Client: The site offers acidic loops right beside aromatic and aliphatic side chains. How does a nanobody satisfy both kinds of surface?

Consultant: Carboxylates generally need polar partners when covered, while hydrophobic groups reward a close fit, so the problem is placing each chemistry. Which protein is this?

Client: The LysR substrate-binding domain-containing protein from Providencia, possibly a single domain of it.

The target sequence is: MALRRNDFKWNDNIHSTRICAERMGVVKRVDDTPYQRMNLLTPSSRPTVWETWQSRTGVNLQGNKRINFEHFYLCLQAALAGQGIAMASFLMVADEIKSGQLMAPEGFIEDGSAYYILAPKMLNTHSAGGIFMEWLIENVNQSLQLTQ

The starting nanobody is: QVQLVESGGGSVQAGGSLRLSCAASGTTFILVIVGWFRQAPGKEREGVAALRIRYGKTYYADSVKGRFTVSLDNAKNTVYLQMNSLKPEDTALYYCAATVFLSPDLLREELYQYWGQGTQVTVSA

Predicted structure:
């Protein structure tokens, strides 16, 4: 069982259950600094993330300084410390958004992809795997709803 | 945490006007869209109007274009829905809603994460 984005093809022997849409946004620490001139916190695993976002939105960030990090989590910690802007999935930063530690000046935009649970066989509601899948869906849905 | 409270509902004769208010409190600075929805008896809830907070751009359902106006008072963290030329068909429970999400369709209720409790608008013939 794996939680995966549908940005690759998987074989016909794998069962999939759609969980939620992917929503991406630029995030920064909550302060009055305009995001357009902030440093671009860039994970080594996705070196083109800012080019992709600029192409999708038309916003020009080409003059902005890049700060490279080994992993996305380090980009997130740097954003929380006010060192720049990070490109984040809402699902990964929902808690920081809800608590007011981060903000997304342009919001989070659906990109047409989604998260799926992948399993080697169809799960039923009475199996241990099926019960876990229902629990995971409920917790993802709660994270997507920014309730008090 | 974000809380939304509607006010300004009431009864009015056809052709009249009402102004609804939505007071927002809490971490309101995270919000990017505020919208108004309504639910008439026996019908599904439908989007009425929306406002993109950062840019002030407004969006309306075809059924209310030219009659309703959404606006924002940033100093009061309050969104208004001015409803003019009211019709009996506008009778509904009106909800204020807000979200951090964007979509090409801002009147889709599944986009919205925060909801008020609603305020009743009744338009008599």
């Amino acid at each position: 069982m794996a939680l995966r984005r549908n940005d690759f093809k998987w074989n016909d022997n794998i069962h999939s259950t759609r969980i939620c849409a992917e929503r991406m946004g630029v995030v920064k620490r909550v302060d009055d600094t305009p995001y357009q001139r902030m440093n671009l916190l860039t994970p080594s695993s996705r070196p083109t993330v800012w080019e992709t976002w600029q192409s999708r939105t038309g916003v020009n960030l080409q003059g902005n300084k890049r700060i490279n990090f080994e992993h996305f989590y380090l980009c997130l910690q740097a954003a929380l410390a006010g060192q720049g802007i990070a490109m984040a999935s809402f699902l990964m930063v929902a808690d920081e958004i809800k608590s007011g530690q981060l903000m997304a000046p342009e919001g989070f935009i659906e990109d047409g992809s989604a998260y799926y649970i992948l399993a080697p066989k169809m799960l039923n509601t009475h199996s241990a795997g099926g019960i876990f899948m229902e629990w995971l869906i409920e917790n993802v849905n709660q994270s997507l709803q920014l309730t008090q | 945490q974000v809380q939304l409270v509607e006010s300004g509902g009431g009864s009015v004769q056809a052709g009249g006007s009402l102004r609804l208010s939505c007071a927002a409190s809490g971490t309101t600075f995270i919000l990017v869209i505020v919208g108004w929805f309504r639910q008439a008896p026996g019908k599904e809830r439908e989007g009425v109007a929306a406002l993109r907070i950062r840019y002030g751009k407004t969006y309306y359902a075809d059924s209310v274009k030219g009659r309703f106006t959404v606006s924002l008072d940033n100093a009061k963290n309050t969104v208004y829905l001015q409803m003019n030329s009211l019709k009996p068909e506008d009778t509904a429970l009106y909800y204020c809603a807000a979200t951090v999400f964007l979509s090409p369709d801002l009147l889709r209720e599944e986009l919205y994460q925060y909801w008020g409790q609603g305020t009743q608008v009744t338009v008599s013939a």

Consultant: I number each chain sequentially, without an antibody scheme. All the structures and binding outcomes here come from a model, and none is measured.

Client: Round 1 makes R54N in the binder's CDR2. How does it fare?

Consultant: Predicted affinity falls. The arginine lies against target P105 and forms a salt bridge with E106. Asparagine hydrogen-bonds to the P105 backbone instead, which apparently does not make up for the lost charge pair. The starting design remains the current lead.

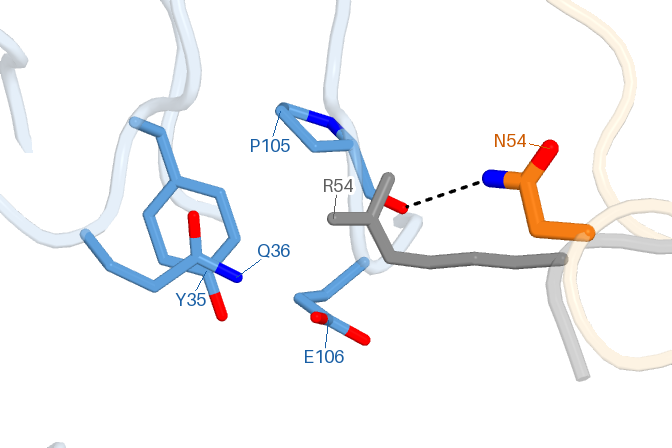
R54N near target Y35, Q36, P105 and E106, with the old side chain gray, the new one orange and target residues blue. Dashes in these pictures mark polar contacts in a single prediction; the text goes by what most predictions agree on, which may be fewer bonds.

Client: What about L102I, in CDR3, for round 2?

Consultant: It is predicted to boost binding and joins the current lead. Both residues rest against target I109 and hydrogen-bond, backbone to backbone, with F108, but isoleucine extends that pairing to E110. Beta-branched side chains suit an extended backbone, so it may help the loop lie along the target chain.

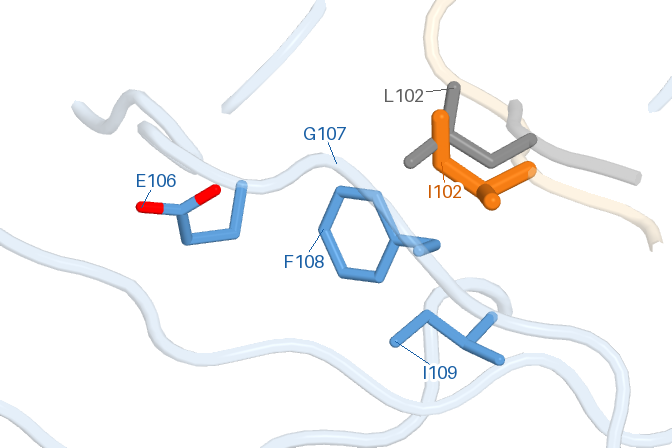
L102I beside target E106, G107, F108 and I109.

Client: Round 3 changes the next CDR3 residue, with S103L.

Consultant: The calculation strongly disfavors it. Serine only grazes target E110, and with leucine the model cannot place the binder reliably. A bulky hydrophobic group may fit poorly beside that carboxylate, though serine's faint contact does not explain so large a drop.

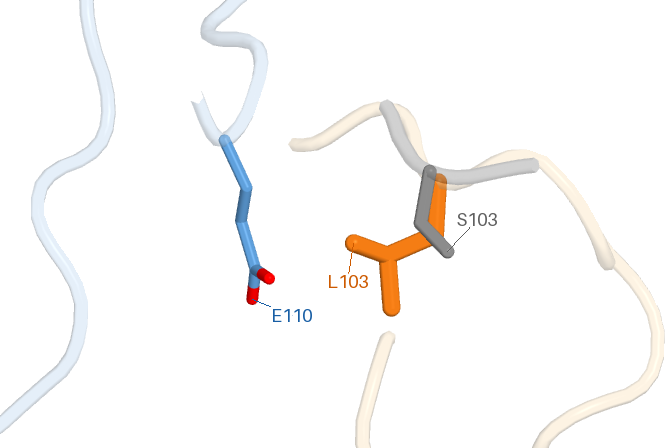
S103L with target E110.

Client: And F101M, also in CDR3, in round 4?

Consultant: Predicted affinity is far lower. The phenylalanine ring sits against target R23, F90 and F108, whereas the methionine variant has no trustworthy docked arrangement. I infer that a flexible chain cannot replace a flat ring among these aromatic and arginine neighbors.

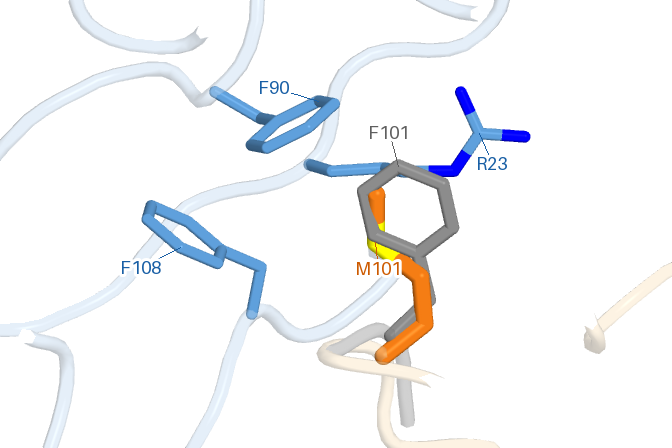
F101M among target R23, F90 and F108.

Client: Round 5 puts Y55R into CDR2. What happens?

Consultant: This is predicted to diminish binding. Tyrosine leans on target E106 and hydrogen-bonds to it. The new arginine makes a salt bridge there, but binder R54 loses its own and bonds to the P105 backbone instead. With binder R52 also serving E106, another positive charge probably just competes.

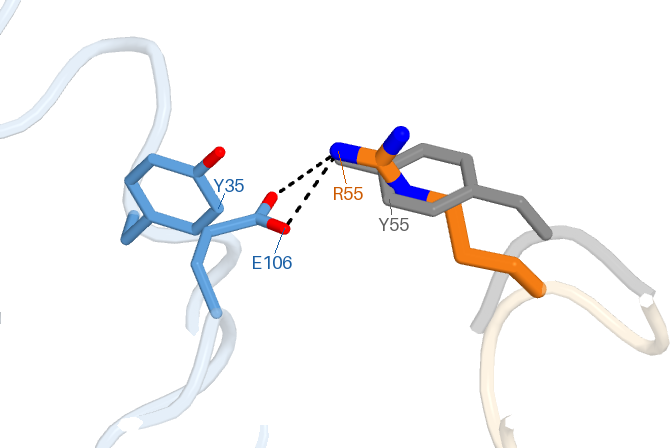
Y55R near target Y35 and E106.

Client: Round 6 repeats R54N in CDR2, now alongside L102I.

Consultant: It is again disfavored by the calculation. Here the arginine touches target Y35 as well as P105 and pairs with E106, while asparagine offers only its hydrogen bond to the P105 backbone. Both backgrounds suggest that arginine's reach and charge matter, so it stays.

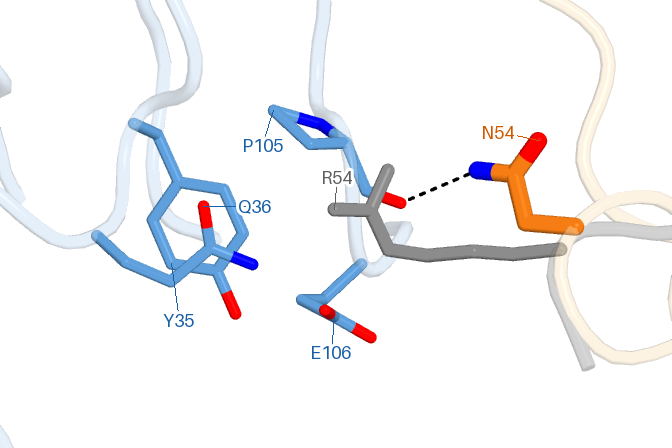
R54N in the L102I background, with target Y35, Q36, P105 and E106.

Client: How does F101W in CDR3 do in round 7?

Consultant: Predicted affinity falls steeply. Phenylalanine's fit with target R23, F90 and F108 gives way to a complex too uncertain to interpret. Tryptophan is aromatic but larger, so together with methionine it suggests that this spot selects for phenylalanine's particular size and shape.

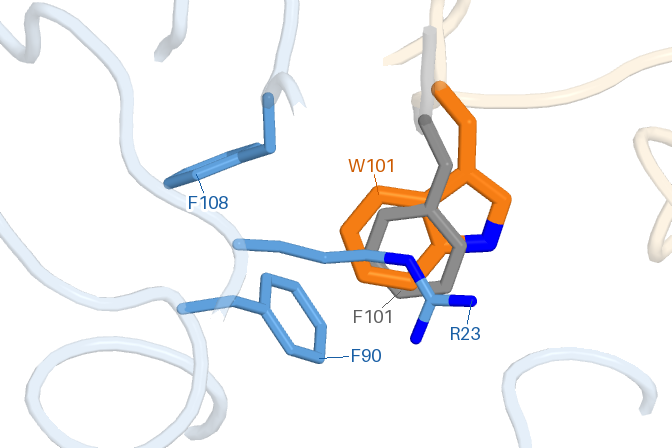
F101W among target R23, F90 and F108.

Client: Round 8 moves to CDR1, with F29R.

Consultant: Predicted affinity rises, and the current lead now carries F29R with L102I. Phenylalanine touches target V30 and G100. Arginine keeps the V30 contact, lies along D31, hydrogen-bonds to its backbone and forms a salt bridge with D32. Binder T27 takes over the contact with target G100. A long, positive side chain seems to suit this loop, which is both hydrophobic and acidic.

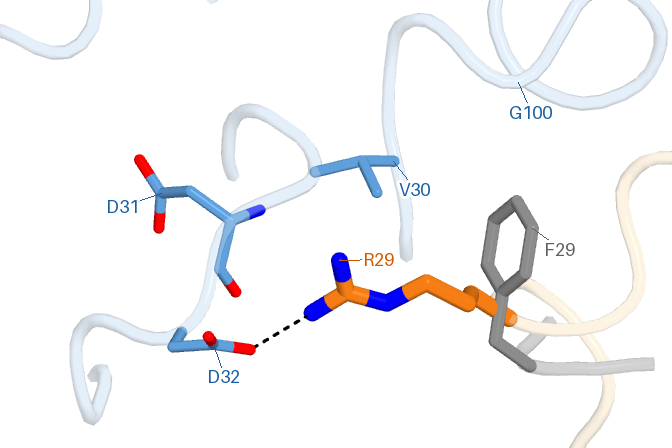
F29R with target V30, D31, D32 and G100.

Client: What does V100G do to CDR3 in round 9?

Consultant: It is predicted to be severely deleterious. Glycine keeps the backbone hydrogen bond to target F108 but loses valine's side-chain contacts with F90 and F108. Elsewhere, binder T27 leaves target G100, binder R54 leaves Y35, and binder R52 loses its bond to the E106 backbone. A cavity and a floppier loop may unsettle the wider interface.

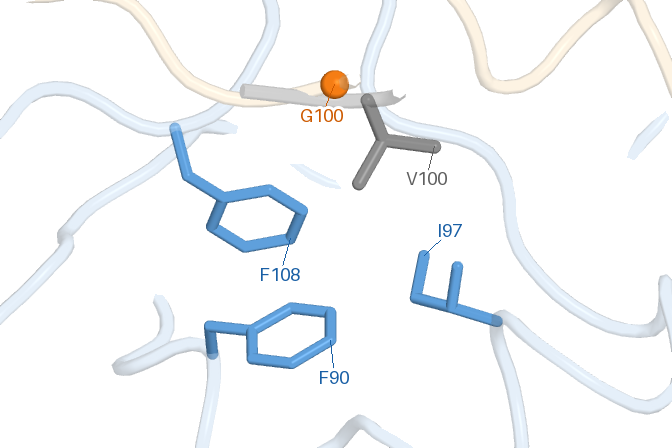
V100G near target F90, I97 and F108.

Client: Round 10 is P104S, further along CDR3.

Consultant: The mutation is predicted to be neutral, so the current lead keeps proline. Neither residue makes a lasting contact with the target, and proline's rigidity appears dispensable. Binder Q113 slips off target L146 at no evident cost.

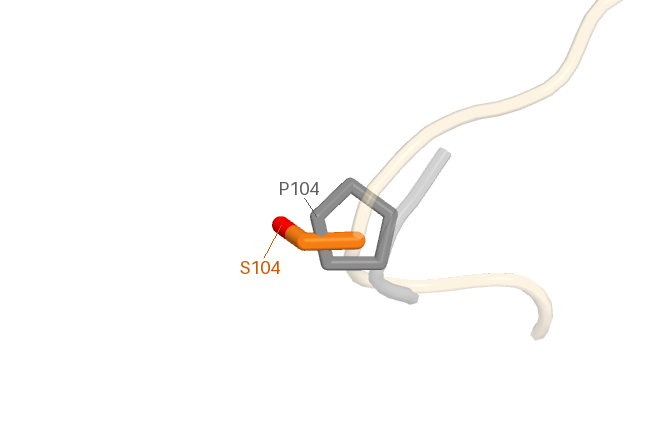
P104S, with no target residue close enough to be drawn.

Client: And I30T in CDR1, for round 11?

Consultant: Predicted affinity is about the same, and it is not adopted. Isoleucine touches target I97, while threonine touches M103 instead. Binder Q1 gains a backbone hydrogen bond with target K98, and binder Q113 loses its contact with L146. The exchanges may balance, or may each count for little.

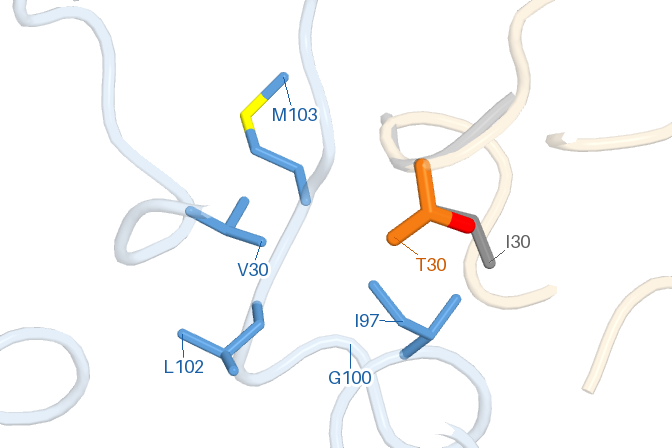
I30T among target V30, I97, G100, L102 and M103.

Client: Round 12 brings Y114H, at the end of CDR3.

Consultant: The calculation shows no clear preference, so tyrosine stays. It merely brushes target L146, whereas histidine settles against L146 and T147, and the bond between binder Q1 and target K98 appears again. Added contact near the target's chain end seems to earn little.

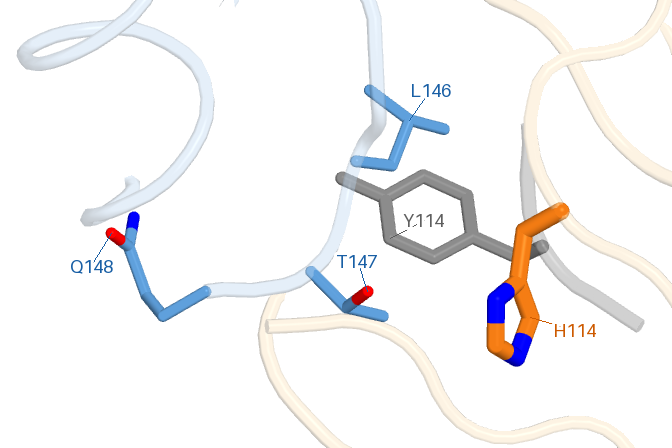
Y114H beside target L146, T147 and Q148.

Client: What comes of V100N in CDR3, in round 13?

Consultant: Predicted affinity is lower. Asparagine retains valine's backbone bond and contact with target F108 but loses F90. Binder R54 also parts from target P105, and binder Q113 from L146. Both asparagine and glycine give up F90, which suggests that this aromatic patch needs a hydrophobic side chain to fill it.

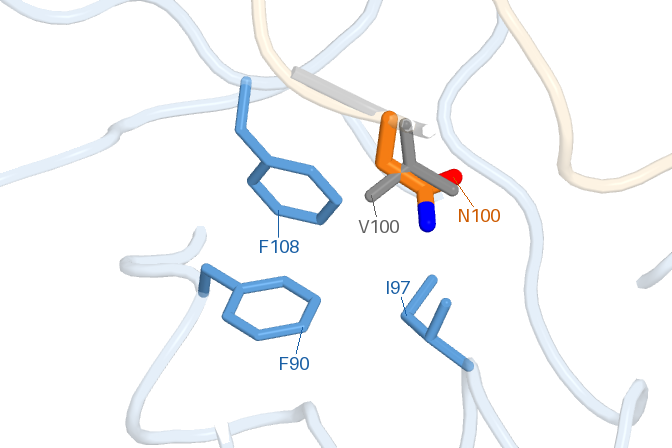
V100N near target F90, I97 and F108.

Client: Round 14 places V32P in CDR1.

Consultant: It is predicted to diminish binding greatly. Valine sits against target G107, while proline only skims A104, P105 and G107. Binder I30 gains contact with target M103, and binder I102 with G107 and F108. However, binder T27 leaves target G100, and binder R29 loses V30 and its bond to the D31 backbone. Proline's constrained backbone probably pulls CDR1 out of position.

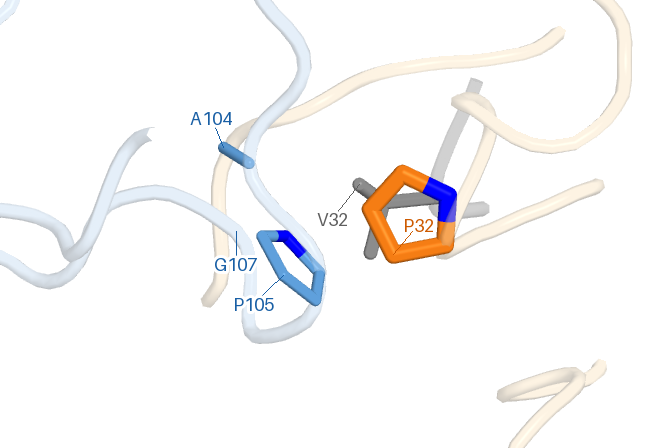
V32P with target A104, P105 and G107.

Client: How about Q113L, in CDR3, for round 15?

Consultant: Predicted affinity hardly moves, and the current lead is unchanged. Glutamine and leucine both rest against target L146. The contact seems peripheral, since making it more hydrophobic brings no clear gain.

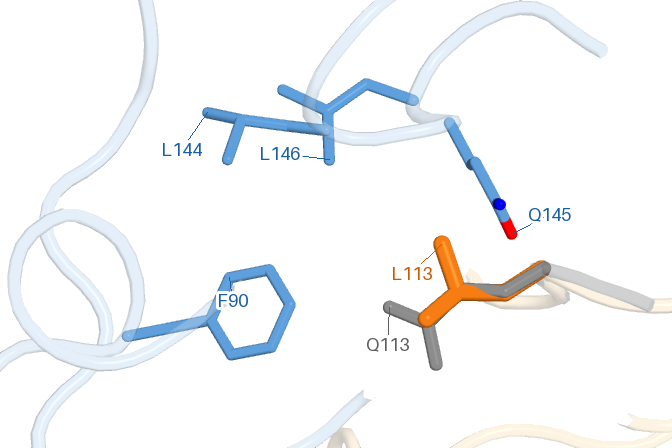
Q113L near target F90, L144, Q145 and L146.

Client: Round 16 makes R29N in CDR1.

Consultant: That is predicted to be deleterious. Arginine's contacts with target V30 and D31, its bond to the D31 backbone and its salt bridge with D32 give way to a glancing touch of V30 and M103. Arginine is favored over both phenylalanine and asparagine, so length combined with charge is the likely advantage.

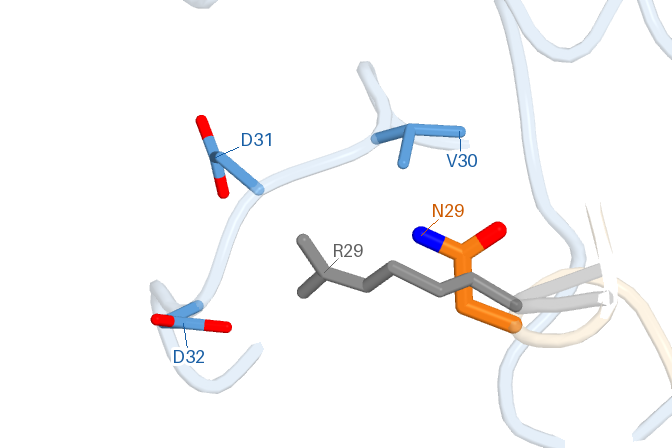
R29N with target V30, D31 and D32.

Client: And round 17, with I30V in CDR1?

Consultant: It is predicted to be neutral and is not carried forward. Valine keeps isoleucine's contact with target I97. As with threonine, binder Q1 bonds to the target K98 backbone and binder Q113 leaves L146. The position appears to accept any of these beta-branched residues.

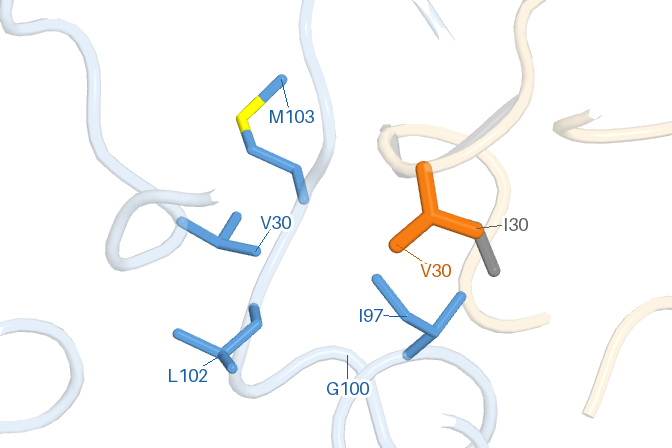
I30V among target V30, I97, G100, L102 and M103.

Client: Round 18 is T27I, also in CDR1.

Consultant: Predicted affinity is essentially level, so threonine stays. It touches target G100, and isoleucine reaches S99 as well. These small residues probably offer little hydrophobic surface for a larger side chain to bury.

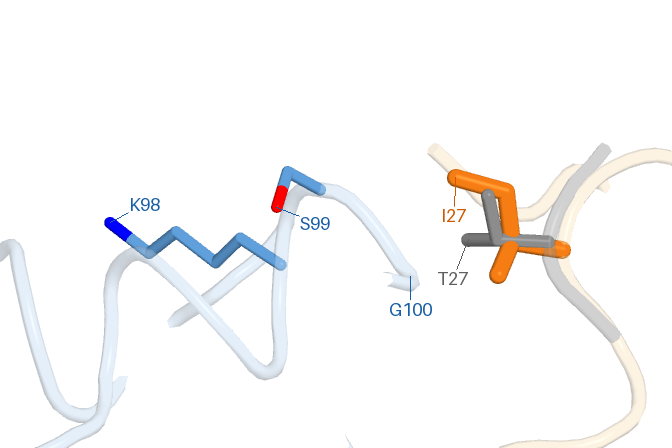
T27I beside target K98, S99 and G100.

Client: Which design is best overall?

Consultant: The one carrying L102I and F29R. Its predicted affinity is far higher than the starting design's, and its interface is modelled with confidence. The backbone bond to target E110 seen in round 2 is not a steady feature of it, so that explanation for L102I remains tentative.

Its sequence is: QVQLVESGGGSVQAGGSLRLSCAASGTTRILVIVGWFRQAPGKEREGVAALRIRYGKTYYADSVKGRFTVSLDNAKNTVYLQMNSLKPEDTALYYCAATVFISPDLLREELYQYWGQGTQVTVSA

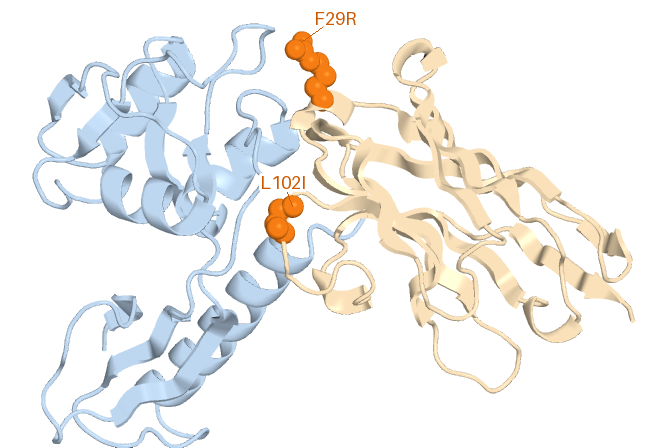
The whole final complex, with the target pale blue, the binder pale orange and side chains that differ from the start as orange spheres.

Client: So what does this target want from a binder?

Consultant: The predictions favor a closely fitted hydrophobic center in CDR3. That means valine at binder position 100 and phenylalanine at 101 against target F90 and F108, with isoleucine at 102 beside I109 and backbone pairing to F108.

Around it, they favor long, positive side chains at the acidic loops. Binder R29 reaches target D32, and binder R54 meets E106, supported by the hydrogen bond from Y55. Binder R52 and R108 also pair with target E106 and E110, respectively, though no mutation tests them. Binder positions 27, 30, 104, 113 and 114 tolerate the substitutions tried, without clear gain.

The predictions argue against emptying binder position 100 or making it polar, swapping the ring at 101 for methionine or tryptophan, and placing leucine at 103 or proline at 32. They also disfavor shortening the arginines at 29 and 54 to asparagine, or adding one at 55, where target E106 already has positive partners.